# Editing a Minibinder Against NADH:Ubiquinone Oxidoreductase

The target is NADH:ubiquinone oxidoreductase from Bacillales, possibly a single domain of it.

Target sequence: MYHNPYGYPTYMHHHQYVDHSYNRAPQFENKIGQYYILPKSVQLPTGYTIPANTRVFIHNVTLTTTGEELVTLVAPVLKGGNWVSETIKDIPASQL

Starting binder, 90 residues: DKLISKKEKKKLNKLMNKLFKEAEAEIQKNEELQDIQIAALYIMQRLSTKKELKKLKKLFKKAYKIAKKKGNKIAMKVAKKMLKAIKKIL

This is the structural model for those sequences.
């Protein structure tokens, strides 16, 4: 069974590459509806920090006019001894 | 679709939080249980209808299956208690 562990069929692209495919590859748009482990902490405008290694849900992704991804996350947060759901809108992909 | 009362929602949320605390170690060790916790918190916070409560029931059925497959008796017990409480409202 052939499985592409790199997620793209690079072996067969000897002269069929279009020069724009790698410069504009979104990092989060294909992850909408998936869970994601934060590689670094995320500070919210409220002052709360979601720790690195927190598992979150990629709720939505939009693009700016310059092609930057803005990611909306759903995260489990412990507030005052109670678990709550926090939705954090429009986080620049550079912070994830 | 029939509504869930504010009293029923509050009681169910209190129970869910207690049970997540009881199974904290089990959830931290299992990514699928973490995914269920995230979804369950999201649904509970917005819970208003029995249709949404049925979605919550499905999540805890999945949690029970995951726990049973892993032989995790604590997580199985937690999922069962939550399912029993949901069933009383449905």
């Amino acid at each position: 069974m052939y499985h592409n562990p790199y997620g793209y069929p690079t072996y067969m692209h000897h002269h069929q590459y279009v020069d724009h495919s790698y410069n504009r590859a979104p990092q989060f748009e294909n992850k909408i509806g998936q869970y994601y482990i934060l590689p670094k902490s995320v500070q919210l405008p409220t002052g709360y920090t979601i720790p690195a290694n927190t598992r979150v849900f990629i709720h939505n992704v939009t693009l700016t006019t310059t092609g930057e991804e803005l990611v909306t996350l759903v995260a489990p947060v412990l507030k005052g001894g109670n678990w709550v759901s926090e939705t954090i809108k429009d986080i620049p992909a550079s912070q994830l | 679709d029939k509504l869930i009362s504010k009293k029923e929602k509050k009681k169910l949320n209190k129970l869910m939080n207690k049970l997540f605390k009881e199974a904290e170690a089990e959830i931290q060790k299992n990514e699928e249980l973490q995914d269920i916790q995230i979804a369950a918190l999201y649904i509970m916070q917005r819970l208003s209808t029995k249709k949404e409560l049925k979605k919550l029931k499905k999540l805890f059925k999945k949690a029970y299956k995951i726990a049973k497959k892993k032989g995790n008796k604590i997580a199985m017990k937690v999922a069962k208690k939550m399912l029993k409480a949901i069933k009383k409202i449905l």

Every structure and binding effect described here is computed, not measured.

## Candidate 1

The edits N17→Q, Q37→H and I38→G are predicted to badly underperform the current lead, which is the starting binder. In the lead's first helix, N17 hydrogen-bonds to the backbone of target W83. In the second, Q37 grazes W83, while I38 packs against target Y35, R55, V56 and P76. The candidate has no reliable pose. Glycine strips away that packing and weakens helices, making it a likely but unisolated cause.

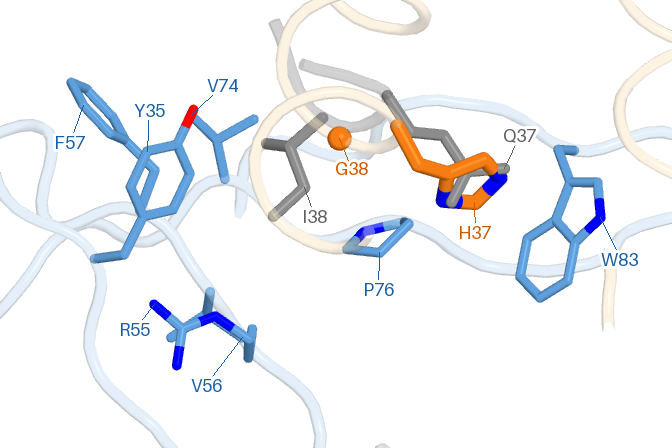
I38→G and Q37→H near target Y35, R55, P76 and W83, with old side chains gray, new ones orange and target residues blue. Dashes in these pictures mark polar contacts in a single prediction; the text counts only contacts that most of the models share.

## Candidate 2

Placed in the current lead, K21→P, E31→F and D35→N shift predicted binding very unfavorably. Binder K21 hydrogen-bonds to the backbone of target G81, and binder E31 and D35 both form salt bridges with target R55. Removing both negative charges may explain why the model cannot place this candidate, though proline could also disturb the first helix.

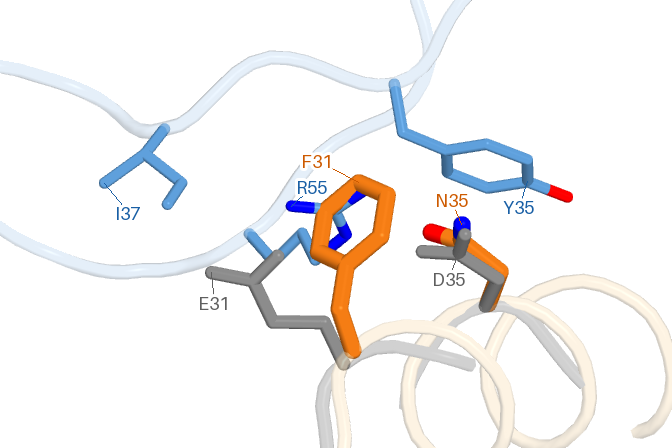
D35→N and E31→F, overlaid on the lead's pose, near target Y35, I37 and R55.

## Candidate 3

For E31→Q, Q34→E and Q45→Y, the computed verdict is strongly unfavorable. The edits move an acid one helical turn along, between two positions that touch target R55. They also put a bulky ring where binder Q45 hydrogen-bonds to the backbone of target S85. No dependable pose emerges, and either change could be responsible.

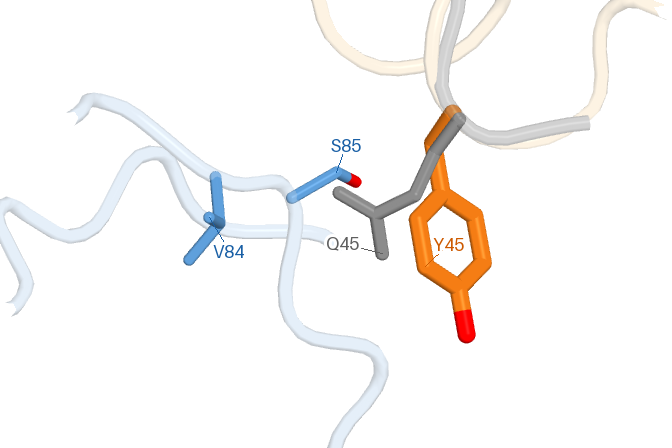
Q45→Y, overlaid on the lead's pose, near target V84 and S85.

## Candidate 4

The K21→Q, Q37→L, Y42→T variant is expected to bind far less tightly than the current lead. Binder Y42 rests against target V74, which the much shorter threonine might not reach. The bond to target G81 and the light touch on W83 are also at stake, and the docking is too uncertain to separate these effects.

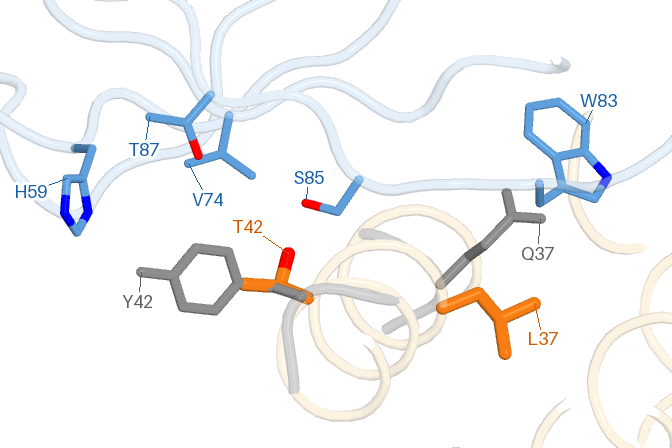
Y42→T and Q37→L, overlaid on the lead's pose, near target V74 and W83.

## Candidate 5

With N17→L, E31→P and R46→V, the modelled binder is much looser than the current lead and has no settled pose. Leucine's side chain cannot replace asparagine's hydrogen bond to target W83, and proline gives up a salt bridge to target R55. Binder R46 only brushes target S85 and T87, so it has less contact to lose.

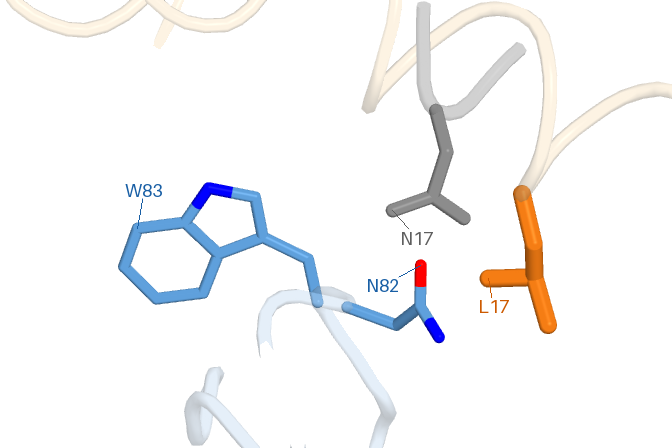
N17→L near target N82 and W83.

## Candidate 6

After F20→K, E31→D and Q37→E, predicted binding moves sharply downward, leaving the pose unresolved. Aspartate keeps the charge facing target R55 but shortens its reach. Binder F20 and Q37 both skim target W83, and charges may be poorly suited to the surroundings of that aromatic ring.

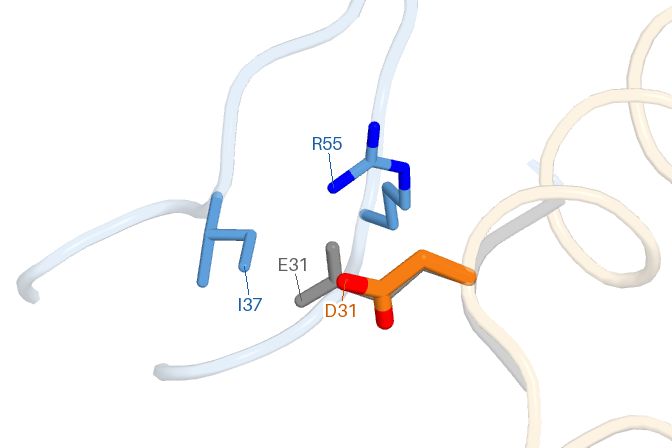
E31→D, overlaid on the lead's pose, near target I37 and R55.

## Candidate 7

The set F20→D, K21→R and R46→Y falls far short of the current lead in the prediction and gives no trustworthy complex. Arginine keeps the charge of binder K21 but presents a broader tip to target G81. Binder F20 and R46 hardly touch the target, although trading phenylalanine for aspartate could unsettle the binder's own fold.

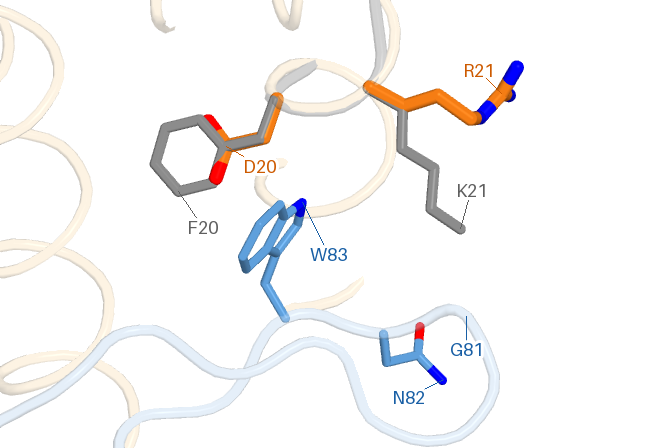
K21→R and F20→D, overlaid on the lead's pose, near target G81, N82 and W83.

## Candidate 8

D35→L alone shifts modelled binding very unfavorably. Binder D35 packs against target Y35 and R55, pairs with the arginine's charge, and makes a backbone hydrogen bond with the tyrosine. Leucine offers packing but no charge, and the model loses confidence in the pose, suggesting that the salt bridge matters.

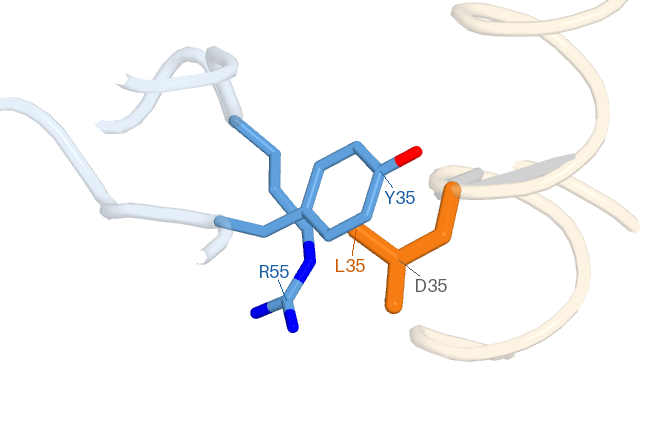
D35→L, overlaid on the lead's pose, near target Y35 and R55.

## Candidate 9

Looking at L41→M, Q45→H and R46→F, the predicted verdict is heavily unfavorable. Binder L41 nestles among target P76, W83, V84 and S85. Methionine keeps it hydrophobic but changes its shape, while two rings replace flexible polar side chains near S85. With no clear pose, the cause stays open.

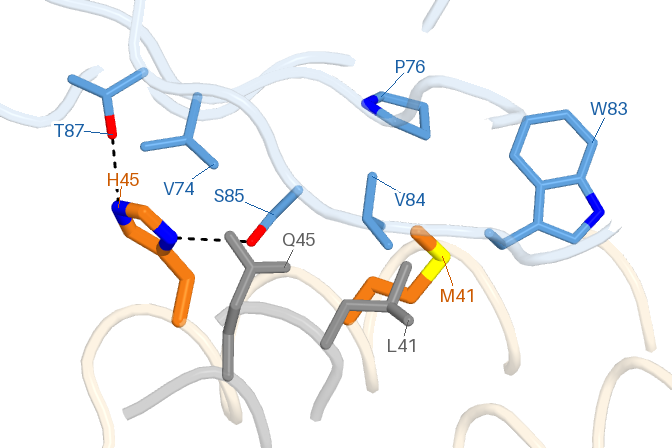
L41→M and Q45→H near target P76, W83, V84 and S85.

## Candidate 10

The L41→F variant is predicted to bind much less tightly than the current lead. This single edit is enough to leave the docking uncertain. The space among target P76, W83, V84 and S85 seems to select for shape as well as hydrophobicity, and a rigid ring may not fit where leucine does.

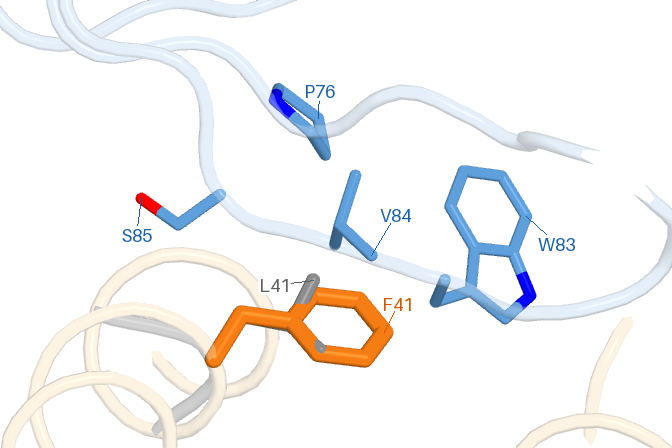
L41→F, overlaid on the lead's pose, near target P76, W83, V84 and S85.

## Candidate 11

Q45→N yields a far looser computed binder, with no credible placement on the target. Asparagine has the same amide as glutamine on a side chain one carbon shorter. The hydrogen bond to the backbone of target S85 probably depends on that extra reach.

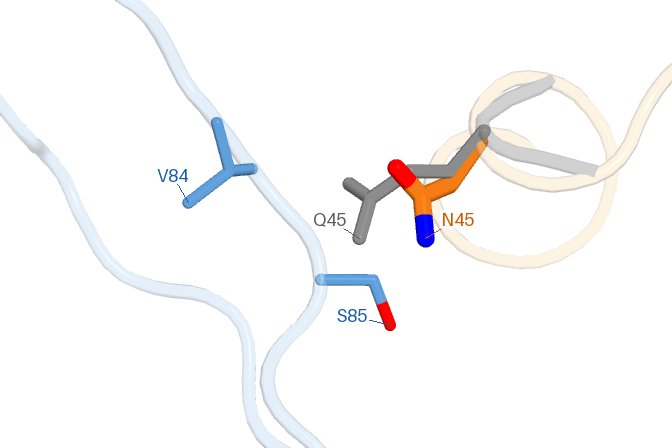
Q45→N, overlaid on the lead's pose, near target V84 and S85.

## Candidate 12

Following I38→L, A39→L and R46→Q, expected binding drops steeply. Leucine branches differently from binder I38 and may fit less well against target Y35, R55, V56 and P76. Binder A39 only grazes target Y35, and R46 is similarly peripheral. The pose is too doubtful to pin the loss on one edit.

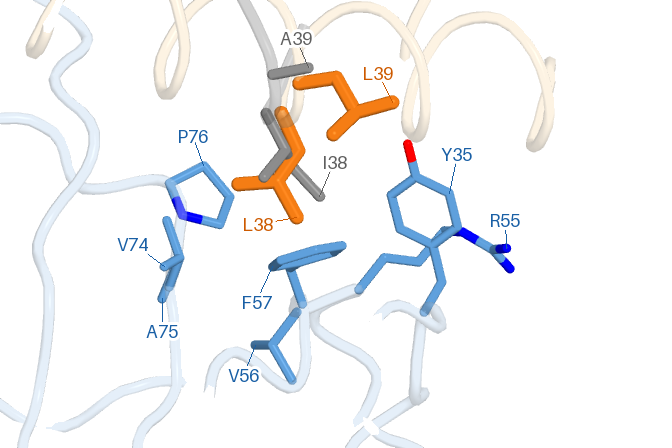
I38→L and A39→L near target Y35, R55, V56, F57 and P76.

## Candidate 13

N17→Y is predicted to underperform the current lead by a wide margin. Binder N17 lies against target N82 and hydrogen-bonds to the backbone of W83. Tyrosine's polar group sits much farther out, and the model finds no convincing pose, so this site plausibly needs a compact amide.

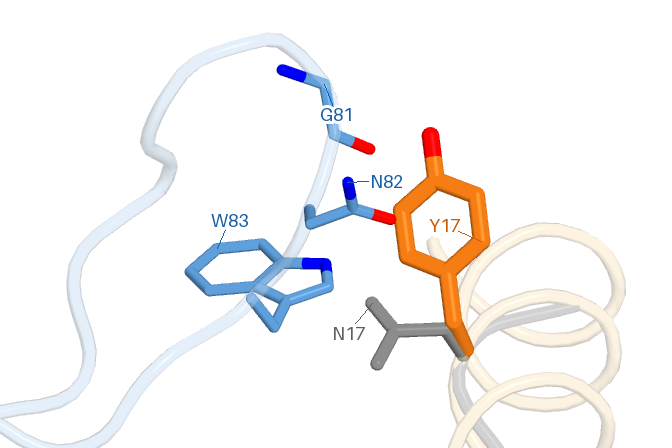
N17→Y, overlaid on the lead's pose, near target G81, N82 and W83.

## Candidate 14

Introducing F20→L, E31→K and D35→N shifts predicted binding far in the unfavorable direction. Besides shrinking a residue near target W83, the edits remove both acids at target R55 and set a positive charge beside it. Lost attraction and added repulsion could account for the undetermined pose.

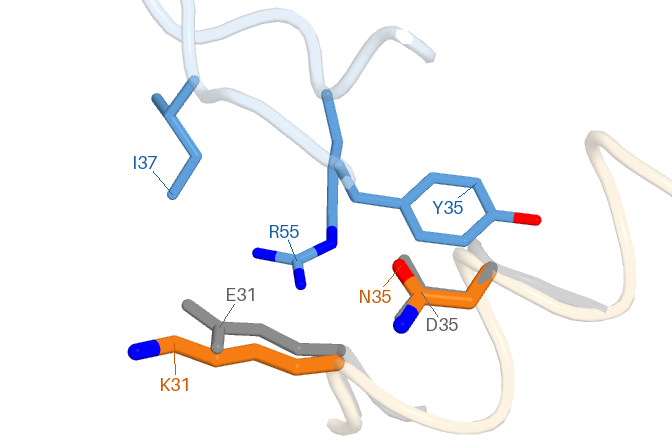
D35→N and E31→K, overlaid on the lead's pose, near target Y35, I37 and R55.

## Candidate 15

For A25→P, the computed binding verdict is favorable. Neither residue holds a lasting contact with the target, so contacts do not explain the gain. Proline might alter the first helix and how it is presented, but that is conjecture. This candidate becomes the current lead.

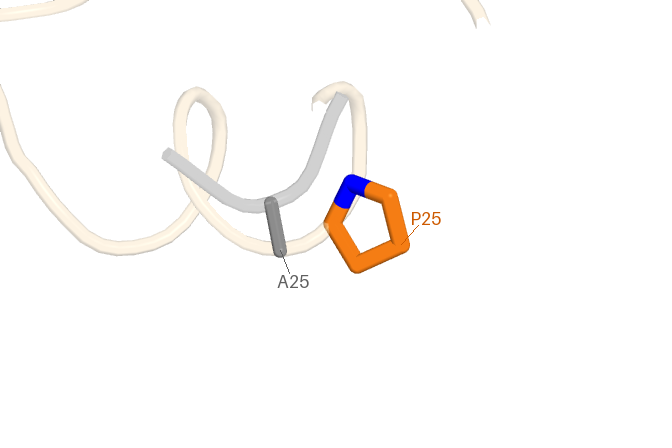
A25→P, with no target residue close enough to be drawn.

## Candidate 16

The K77→R variant is expected to bind about as tightly as the current lead. This position in the binder's fourth helix keeps its positive charge and makes no sustained target contact either way. The edit is not carried forward.

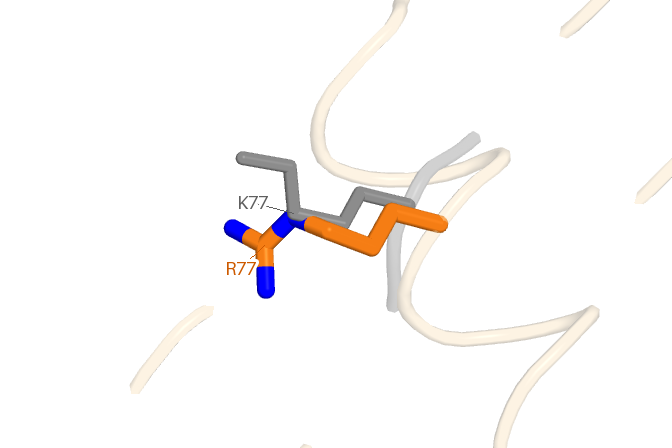
K77→R, with no target residue close enough to be drawn.

## Candidate 17

Together, K21→N, Q45→K and K54→R give a tighter predicted binder than the current lead. Binder N21 keeps the hydrogen bond to the backbone of target G81 and adds one to W83. Binder K45, a long hydrogen-bond donor like glutamine, preserves both the packing and the backbone bond at target S85. Binder position 54, in the third helix, has no steady contact before or after.

The added bond may help, but the pose also shifts and no edit is tested alone. All three join A25→P in the current lead.

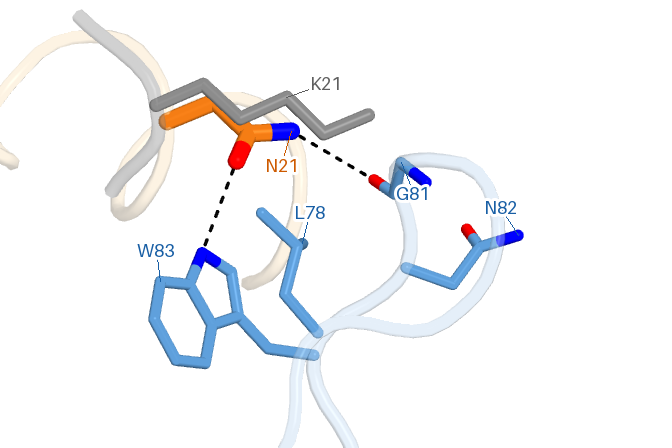
K21→N near target L78, G81, N82 and W83.

## Candidate 18

Per the model, binding after D35→S, K45→L and K55→R moves steeply downward, with no reliable pose. Serine forfeits a salt bridge to target R55, and leucine's side chain cannot hydrogen-bond to target S85. Binder K55 has no regular target contact, making those two losses the likelier causes.

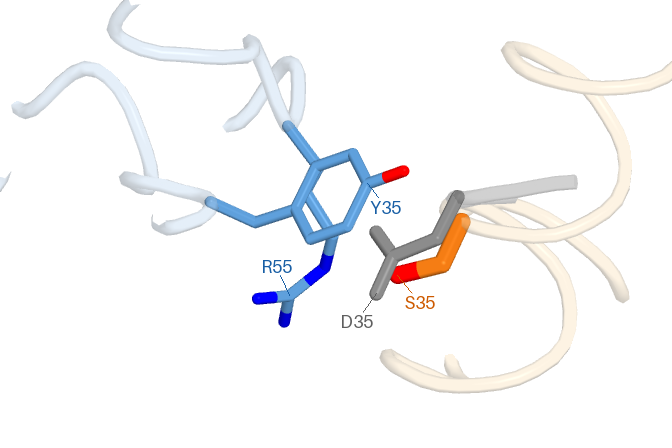
D35→S near target Y35 and R55.

## Candidate 19

A39→M roughly matches the current lead in predicted binding. Binder A39 lightly touches target Y6 and Y35, whereas methionine reaches over to pack against target F57. The new hydrophobic contact brings no clear gain, so alanine stays.

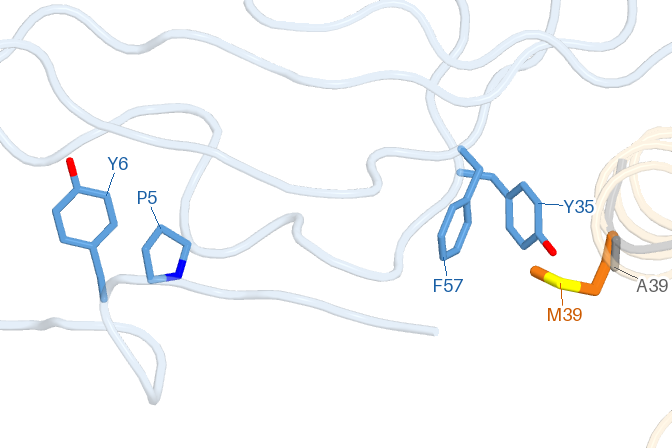
A39→M near target Y6, Y35 and F57.

## What the predictions favor

The best design is candidate 17, carrying K21→N, A25→P, Q45→K and K54→R. It has a confidently modelled interface and is predicted to bind far better than the starting binder.

Final sequence: DKLISKKEKKKLNKLMNKLFNEAEPEIQKNEELQDIQIAALYIMKRLSTKKELRKLKKLFKKAYKIAKKKGNKIAMKVAKKMLKAIKKIL

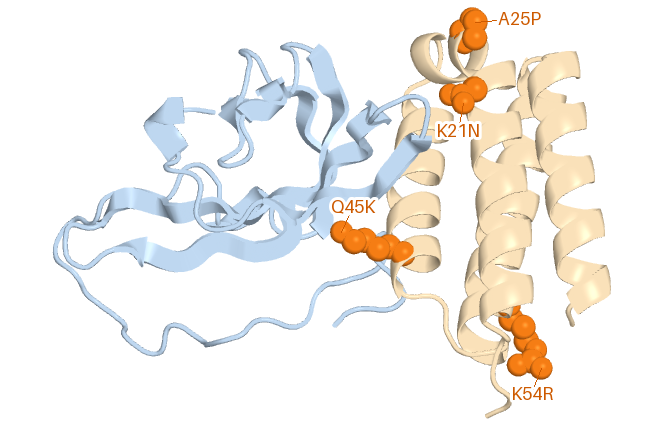
The final complex, with the target pale blue, the binder pale orange and side chains that differ from the start as orange spheres.

The predictions favor a second helix with a closely fitted hydrophobic face: binder I38 against target Y35, R55, V56 and P76, L41 against P76 and W83 through S85, and Y42 against V74. Binder E31 and D35 supply negative charge to target R55, with Q34 packing alongside. Position 45 suits a long donor, glutamine or lysine, that reaches the backbone of target S85.

On the first helix, compact amides at binder positions 17 and 21 hydrogen-bond to target W83, and N21 also to G81. Binder E24 packs on W83, and L59 in the third helix meets target Y6. Proline at binder position 25 is favored for reasons the contacts do not reveal.

Single edits argue against replacing the binder's acid at 35 with leucine, putting an aromatic ring at 17 or 41, or shortening the donor at 45. Changes to binder E31, I38 and Y42 also fare poorly in the predictions, though they appear only alongside other edits.